Fitting a nanobody to an aromatic patch on an RHS repeat protein

Exposed aromatic rings flanked by charged side chains pose an awkward problem: a binder has to cover the rings without crowding them or stranding a charge away from water. The target here, an RHS repeat protein from Chloroflexota or possibly one domain of it, offers such a site to a 121-residue nanobody.

Target sequence: MRVDVKPLTHWVIYKGYTVRFTRRSPQRTEGVLTTPEGVQVRFTYDASNRIITLPNERIRIDEYGWEVERMPYEPSNDT

Starting nanobody: QVQLQESGGGLVQPGGSLRLSCAASGRTFGINPMSWFRQAPGKEREFVAVANRELGRTFYADSVQGRFTVSRDDAKNTVYLQMNSLKPEDTAVYYCAIEQRLTRYKNRIYWGQGTQVTVSS

Numbering is sequential along each chain, not by an antibody scheme. All structures and effects on binding described here are computed, not measured.

At the start, the nanobody's framework lies against target H10, I13, Y14 and Y64, while residues from CDR1 and CDR3 gather around target W66. Below, replaced residues always belong to the nanobody and their partners to the target.

The first design makes I109F, at a CDR3 isoleucine resting on W66. It is predicted to bind more weakly, so the start remains the running best. No reliable pose emerges; perhaps a rigid ring fits this spot poorly.

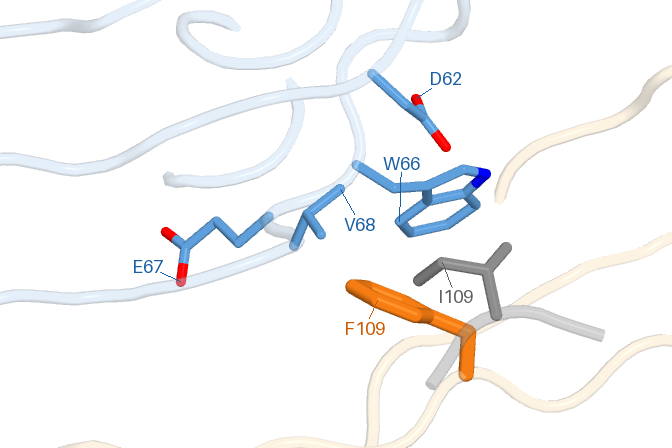
I109F near target D62, W66, E67 and V68, with the old side chain gray, the new one orange and target residues blue. Here and below, any dashes link polar atoms that lie close in one sampled model; the text counts only contacts that most of the models share.

R101W and Y105R come together in CDR3. R101 sits near the like-charged R70, while Y105 touches R70 and P72 and shares a backbone hydrogen bond with R70. The pair is computed to be favorable and becomes the running best. The nanobody shifts: W101 meets E67, R105 lies on P72, and its P33 and S35 gain hydrogen bonds to Y14 and H10. Relief of charge repulsion may help, but neither replacement is tested alone.

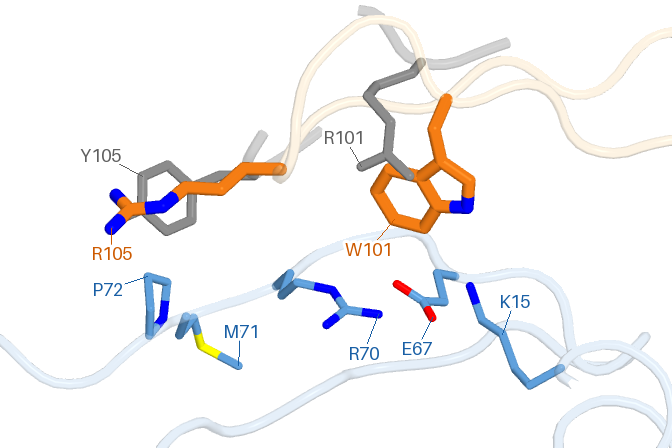
R101W and Y105R near target K15, E67, R70 and P72.

A97I enlarges a CDR3 alanine that touches W66. Predicted binding is much weaker, and the complex cannot be placed with confidence. The branched side chain may lack room among its present neighbors.

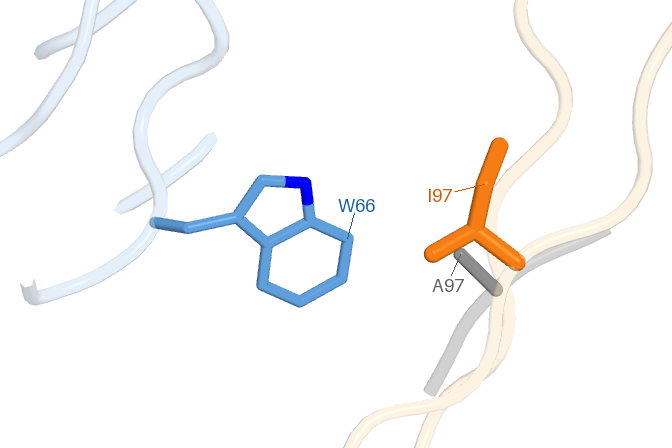
A97I beside target W66.

Next come P33S in CDR1 and T58V in CDR2. P33 contacts Y14 and bonds to it through the backbone; T58 only grazes I13. This design is predicted to bind more weakly. In a shifted pose, S33 lies on W66, V58 has no lasting partner, and the nanobody's S35 loses its hydrogen bond to H10, which may contribute.

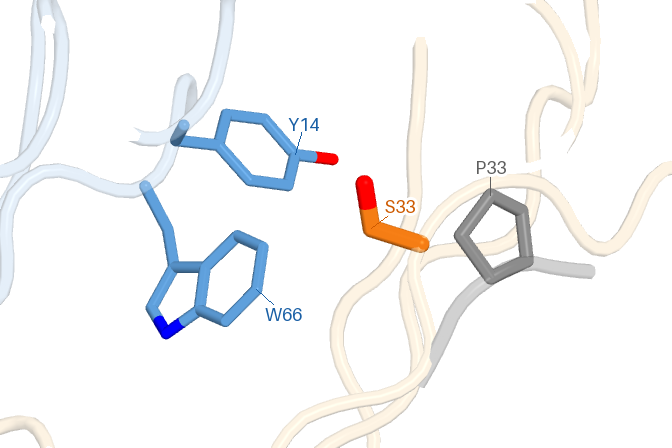
P33S beside target Y14 and W66.

R108K changes a CDR3 arginine that has no persistent target contact. Computed binding is essentially unchanged, and the running best stands. The lysine finds no partner either, as seems reasonable for a swap that preserves charge outside the interface.

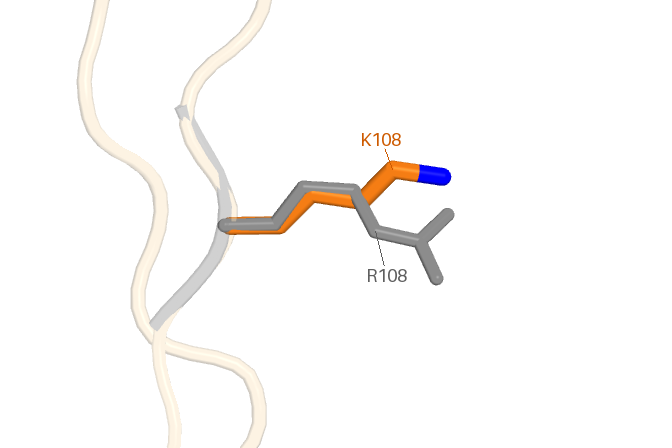
R108K, with no target residue near enough to draw.

F59S removes a CDR2 ring lying against T9 and I13. The design is predicted to bind more tightly and is carried forward. Serine just brushes I13 and framework F47 now reaches that residue, but the nanobody's N52 and R57 lose hydrogen bonds to the target backbone. The contacts do not readily explain the gain.

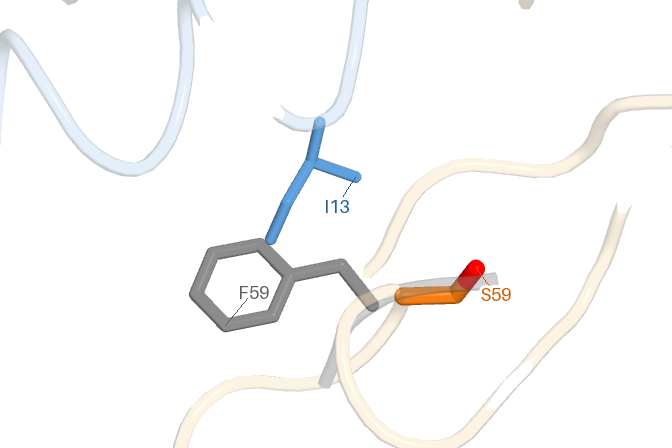
F59S beside target I13.

T58I and A97L add hydrophobic bulk where T58 now touches I13 and A97 touches W66. Together they are computed to be strongly unfavorable, with no dependable pose. Crowding at 97 would echo A97I, though position 58 could also be responsible.

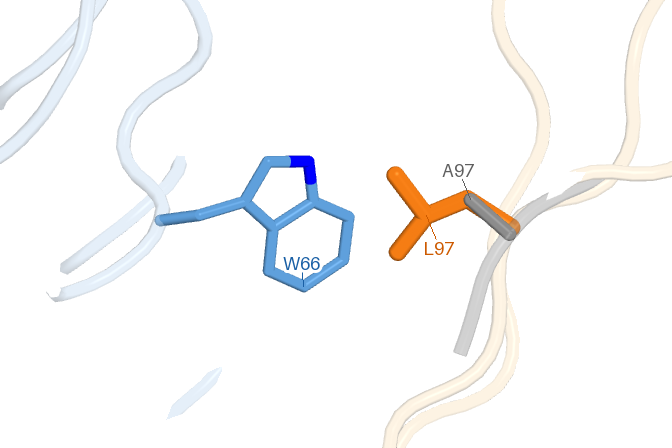
A97L beside target W66.

V50T puts a hydroxyl on a CDR2 residue contacting I13 and Y14, while I109V shortens a side chain on W66. The prediction is much weaker binding, without a settled pose. Both replacements give up hydrophobic surface, a plausible cost.

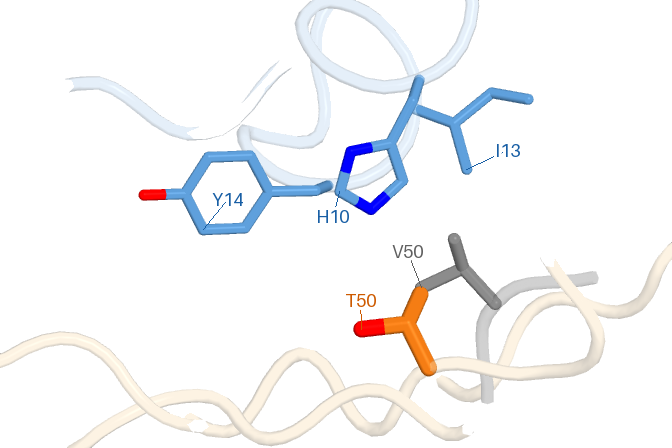
V50T near target H10, I13 and Y14.

The next design combines P33A, S59F and A97I, where P33 contacts and bonds to Y14, S59 skims I13, and A97 touches W66. It is predicted to bind more tightly, and all three replacements enter the running best. The pose shifts so that A33 bridges Y14 and W66, I97 rests on W66, and F59 covers I13, Y14 and G16. Framework E44 gains a salt bridge with K6, and N52 recovers its bond to the Y14 backbone. With F59 restored, this sequence differs from the earlier A97I design only by P33A. Replacing the proline therefore seems to let isoleucine fit, perhaps by changing how the nanobody seats around W66.

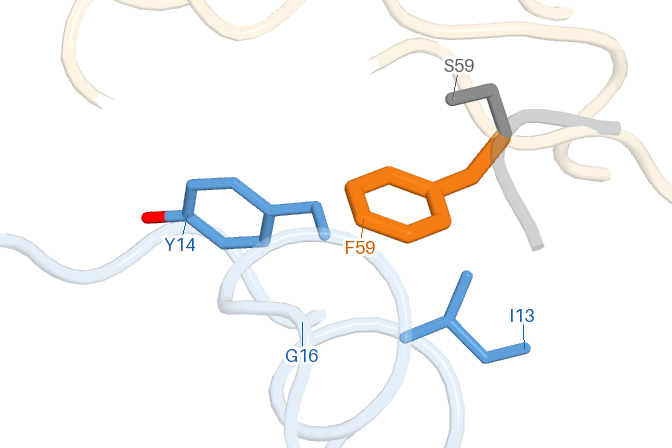
S59F against target I13, Y14 and G16.

I97M, R105L and K106F all alter CDR3. I97 touches W66, K106 touches E69, and R105 lies on P72 with a backbone hydrogen bond to R70. Computed binding becomes far weaker, and no trustworthy pose results. Losing positive charge near E69 could matter, as could the altered shape at 97.

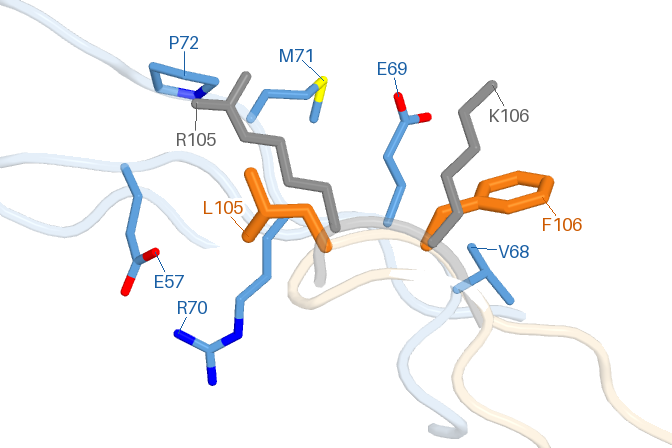
R105L and K106F near target V68, E69, R70 and P72.

A33E introduces an acid where alanine contacts both Y14 and W66. This is computed to be strongly unfavorable. The pose is uncertain, but a larger, charged group would probably be hard to bury between those rings.

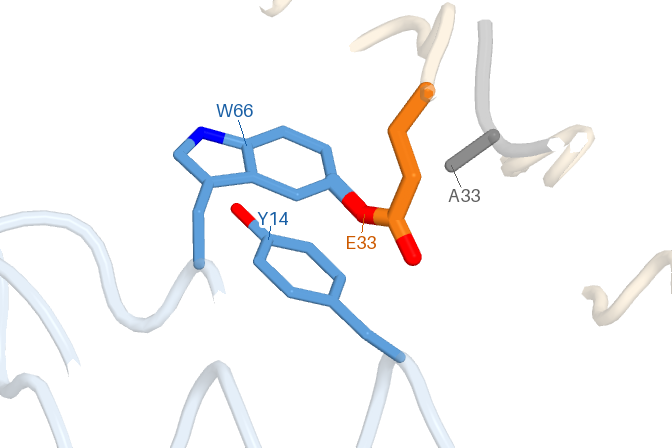
A33E beside target Y14 and W66.

L55W changes a CDR2 leucine on K15 and P36, while I97S and I109P replace isoleucines on W66. The design is predicted to bind much more weakly. W55 moves to E37, S97 hydrogen-bonds to W66, and P109 touches W66 and V68. The nanobody's E99 pairs with K15 but also approaches the like-charged E67, and its F59 leaves Y14. The new polar contacts apparently cannot repay poorer coverage of the rings.

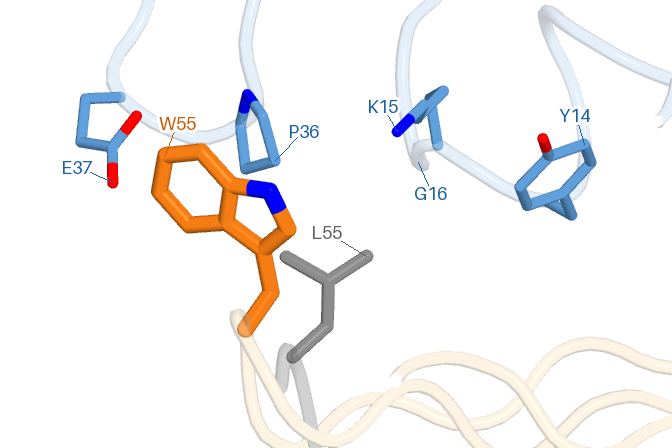
L55W near target K15, P36 and E37.

S35L enlarges a CDR1 serine that sits against W66. Much weaker binding is predicted, with no convincing placement of the nanobody. There is probably too little space for leucine.

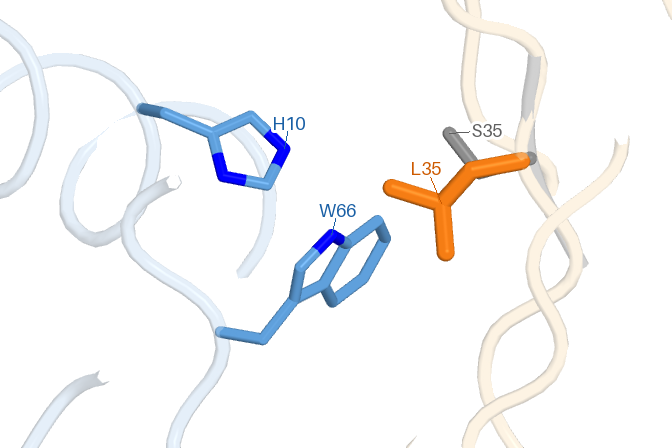
S35L near target H10 and W66.

E99K reverses the charge of a CDR3 glutamate that lies against Y14 and hydrogen-bonds to it. The replacement is computed to be very unfavorable and leaves the pose unresolved. Lysine cannot accept that hydrogen bond and may be repelled by nearby K15.

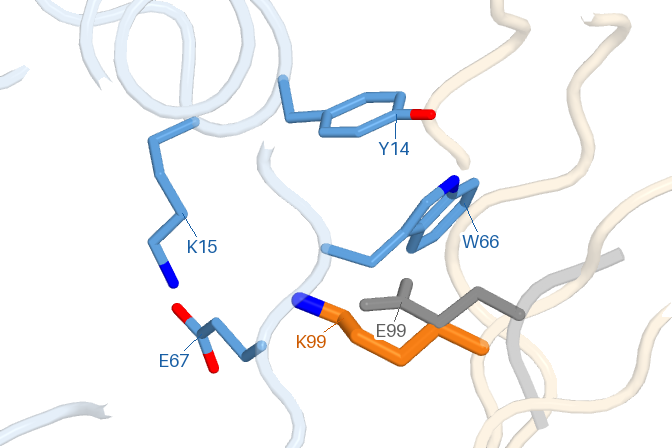
E99K near target Y14, K15, W66 and E67.

I97N, E99G and N107E change the CDR3 contacts with W66, Y14 and V68, respectively; N107 also hydrogen-bonds to the backbones of E67 and V68. Predicted binding is far weaker, and no firm pose is found. Added polarity at W66, loss of the glutamate's bond and a new acid near E67 are all possible causes.

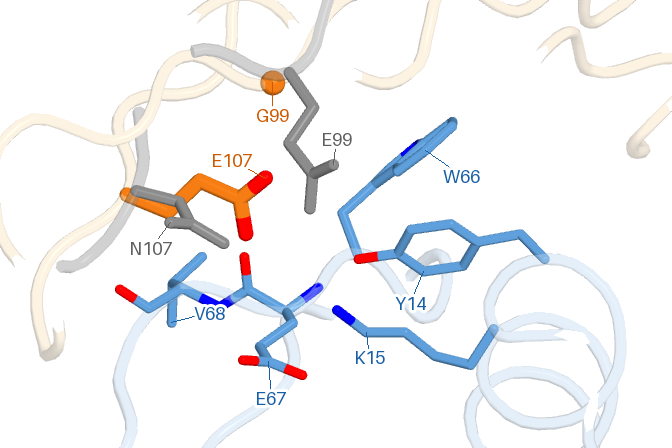
E99G and N107E near target Y14, K15, E67 and V68.

V50H replaces the valine on Y14, and R105G strips the side chain from the residue that touches P72 and bonds to the R70 backbone. The pair is computed to be highly unfavorable, with no credible pose. Histidine may suit the nonpolar contact poorly, and glycine may loosen the loop.

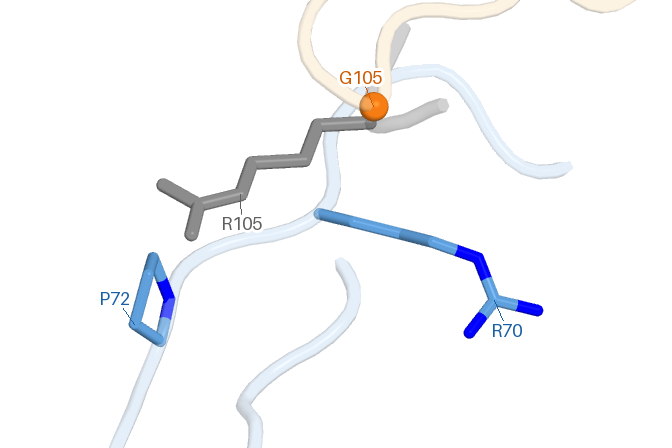
R105G beside target R70 and P72.

S35Q, F59L and K106R alter the serine on W66, the ring over I13, Y14 and G16, and the lysine at E69. This design is predicted to bind much more weakly and has no well-defined pose. Extra bulk at 35 would fit the S35L result, though the other replacements may contribute.

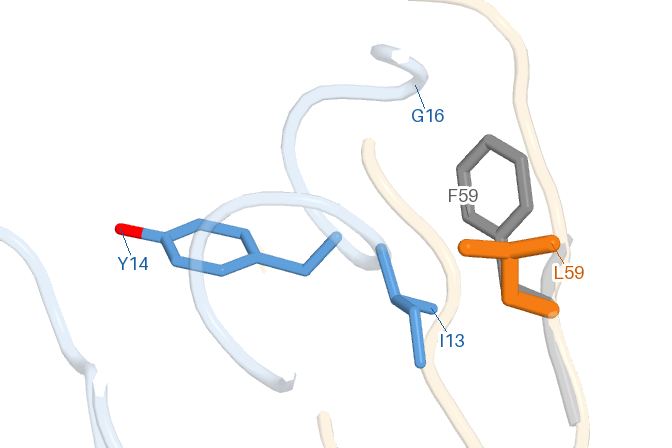
F59L near target I13, Y14 and G16.

The best design overall carries P33A, A97I, R101W and Y105R, with position 59 back at phenylalanine. It is predicted to bind much more tightly than the start, through a confidently modelled interface.

Its sequence: QVQLQESGGGLVQPGGSLRLSCAASGRTFGINAMSWFRQAPGKEREFVAVANRELGRTFYADSVQGRFTVSRDDAKNTVYLQMNSLKPEDTAVYYCIIEQWLTRRKNRIYWGQGTQVTVSS

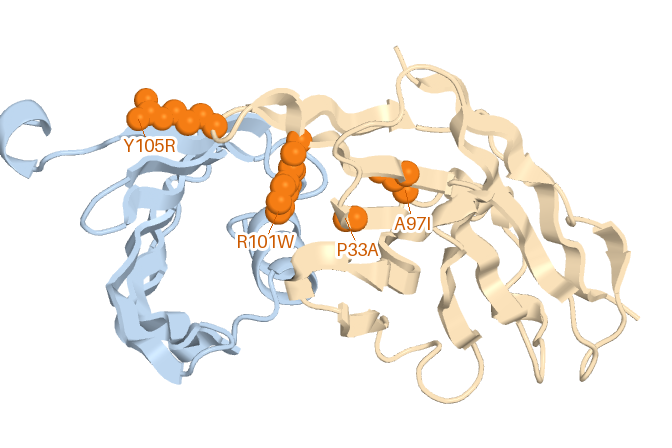
The whole final complex, with the target pale blue, the nanobody pale orange and side chains that differ from the start as orange spheres.

The predictions favor closely fitted coverage of target Y14 and W66. On the nanobody, that means small residues at 33 and 35, isoleucine at 109, and isoleucine at 97 when alanine occupies 33. Target Y14 is served by nonpolar V50 and by hydrogen bonds from E99 and N52. F59 covers the neighboring helix, although serine was preferred in an earlier background. Framework F37, F47, R45 and W111 meet target H10, I13 and Y64, and E44 pairs with target K6, though none of these positions was varied.

Along the target's E67 to P72 stretch, the predictions favor keeping R105, K106 and N107, with their backbone hydrogen bonds and contacts, and they favor W101 together with R105, though that evidence comes only from combined replacements. They disfavor charge at 33, bulk at 35, a ring at 109, a positive residue at 99, and designs that trade hydrophobic contact at 50 or 97 for polar groups.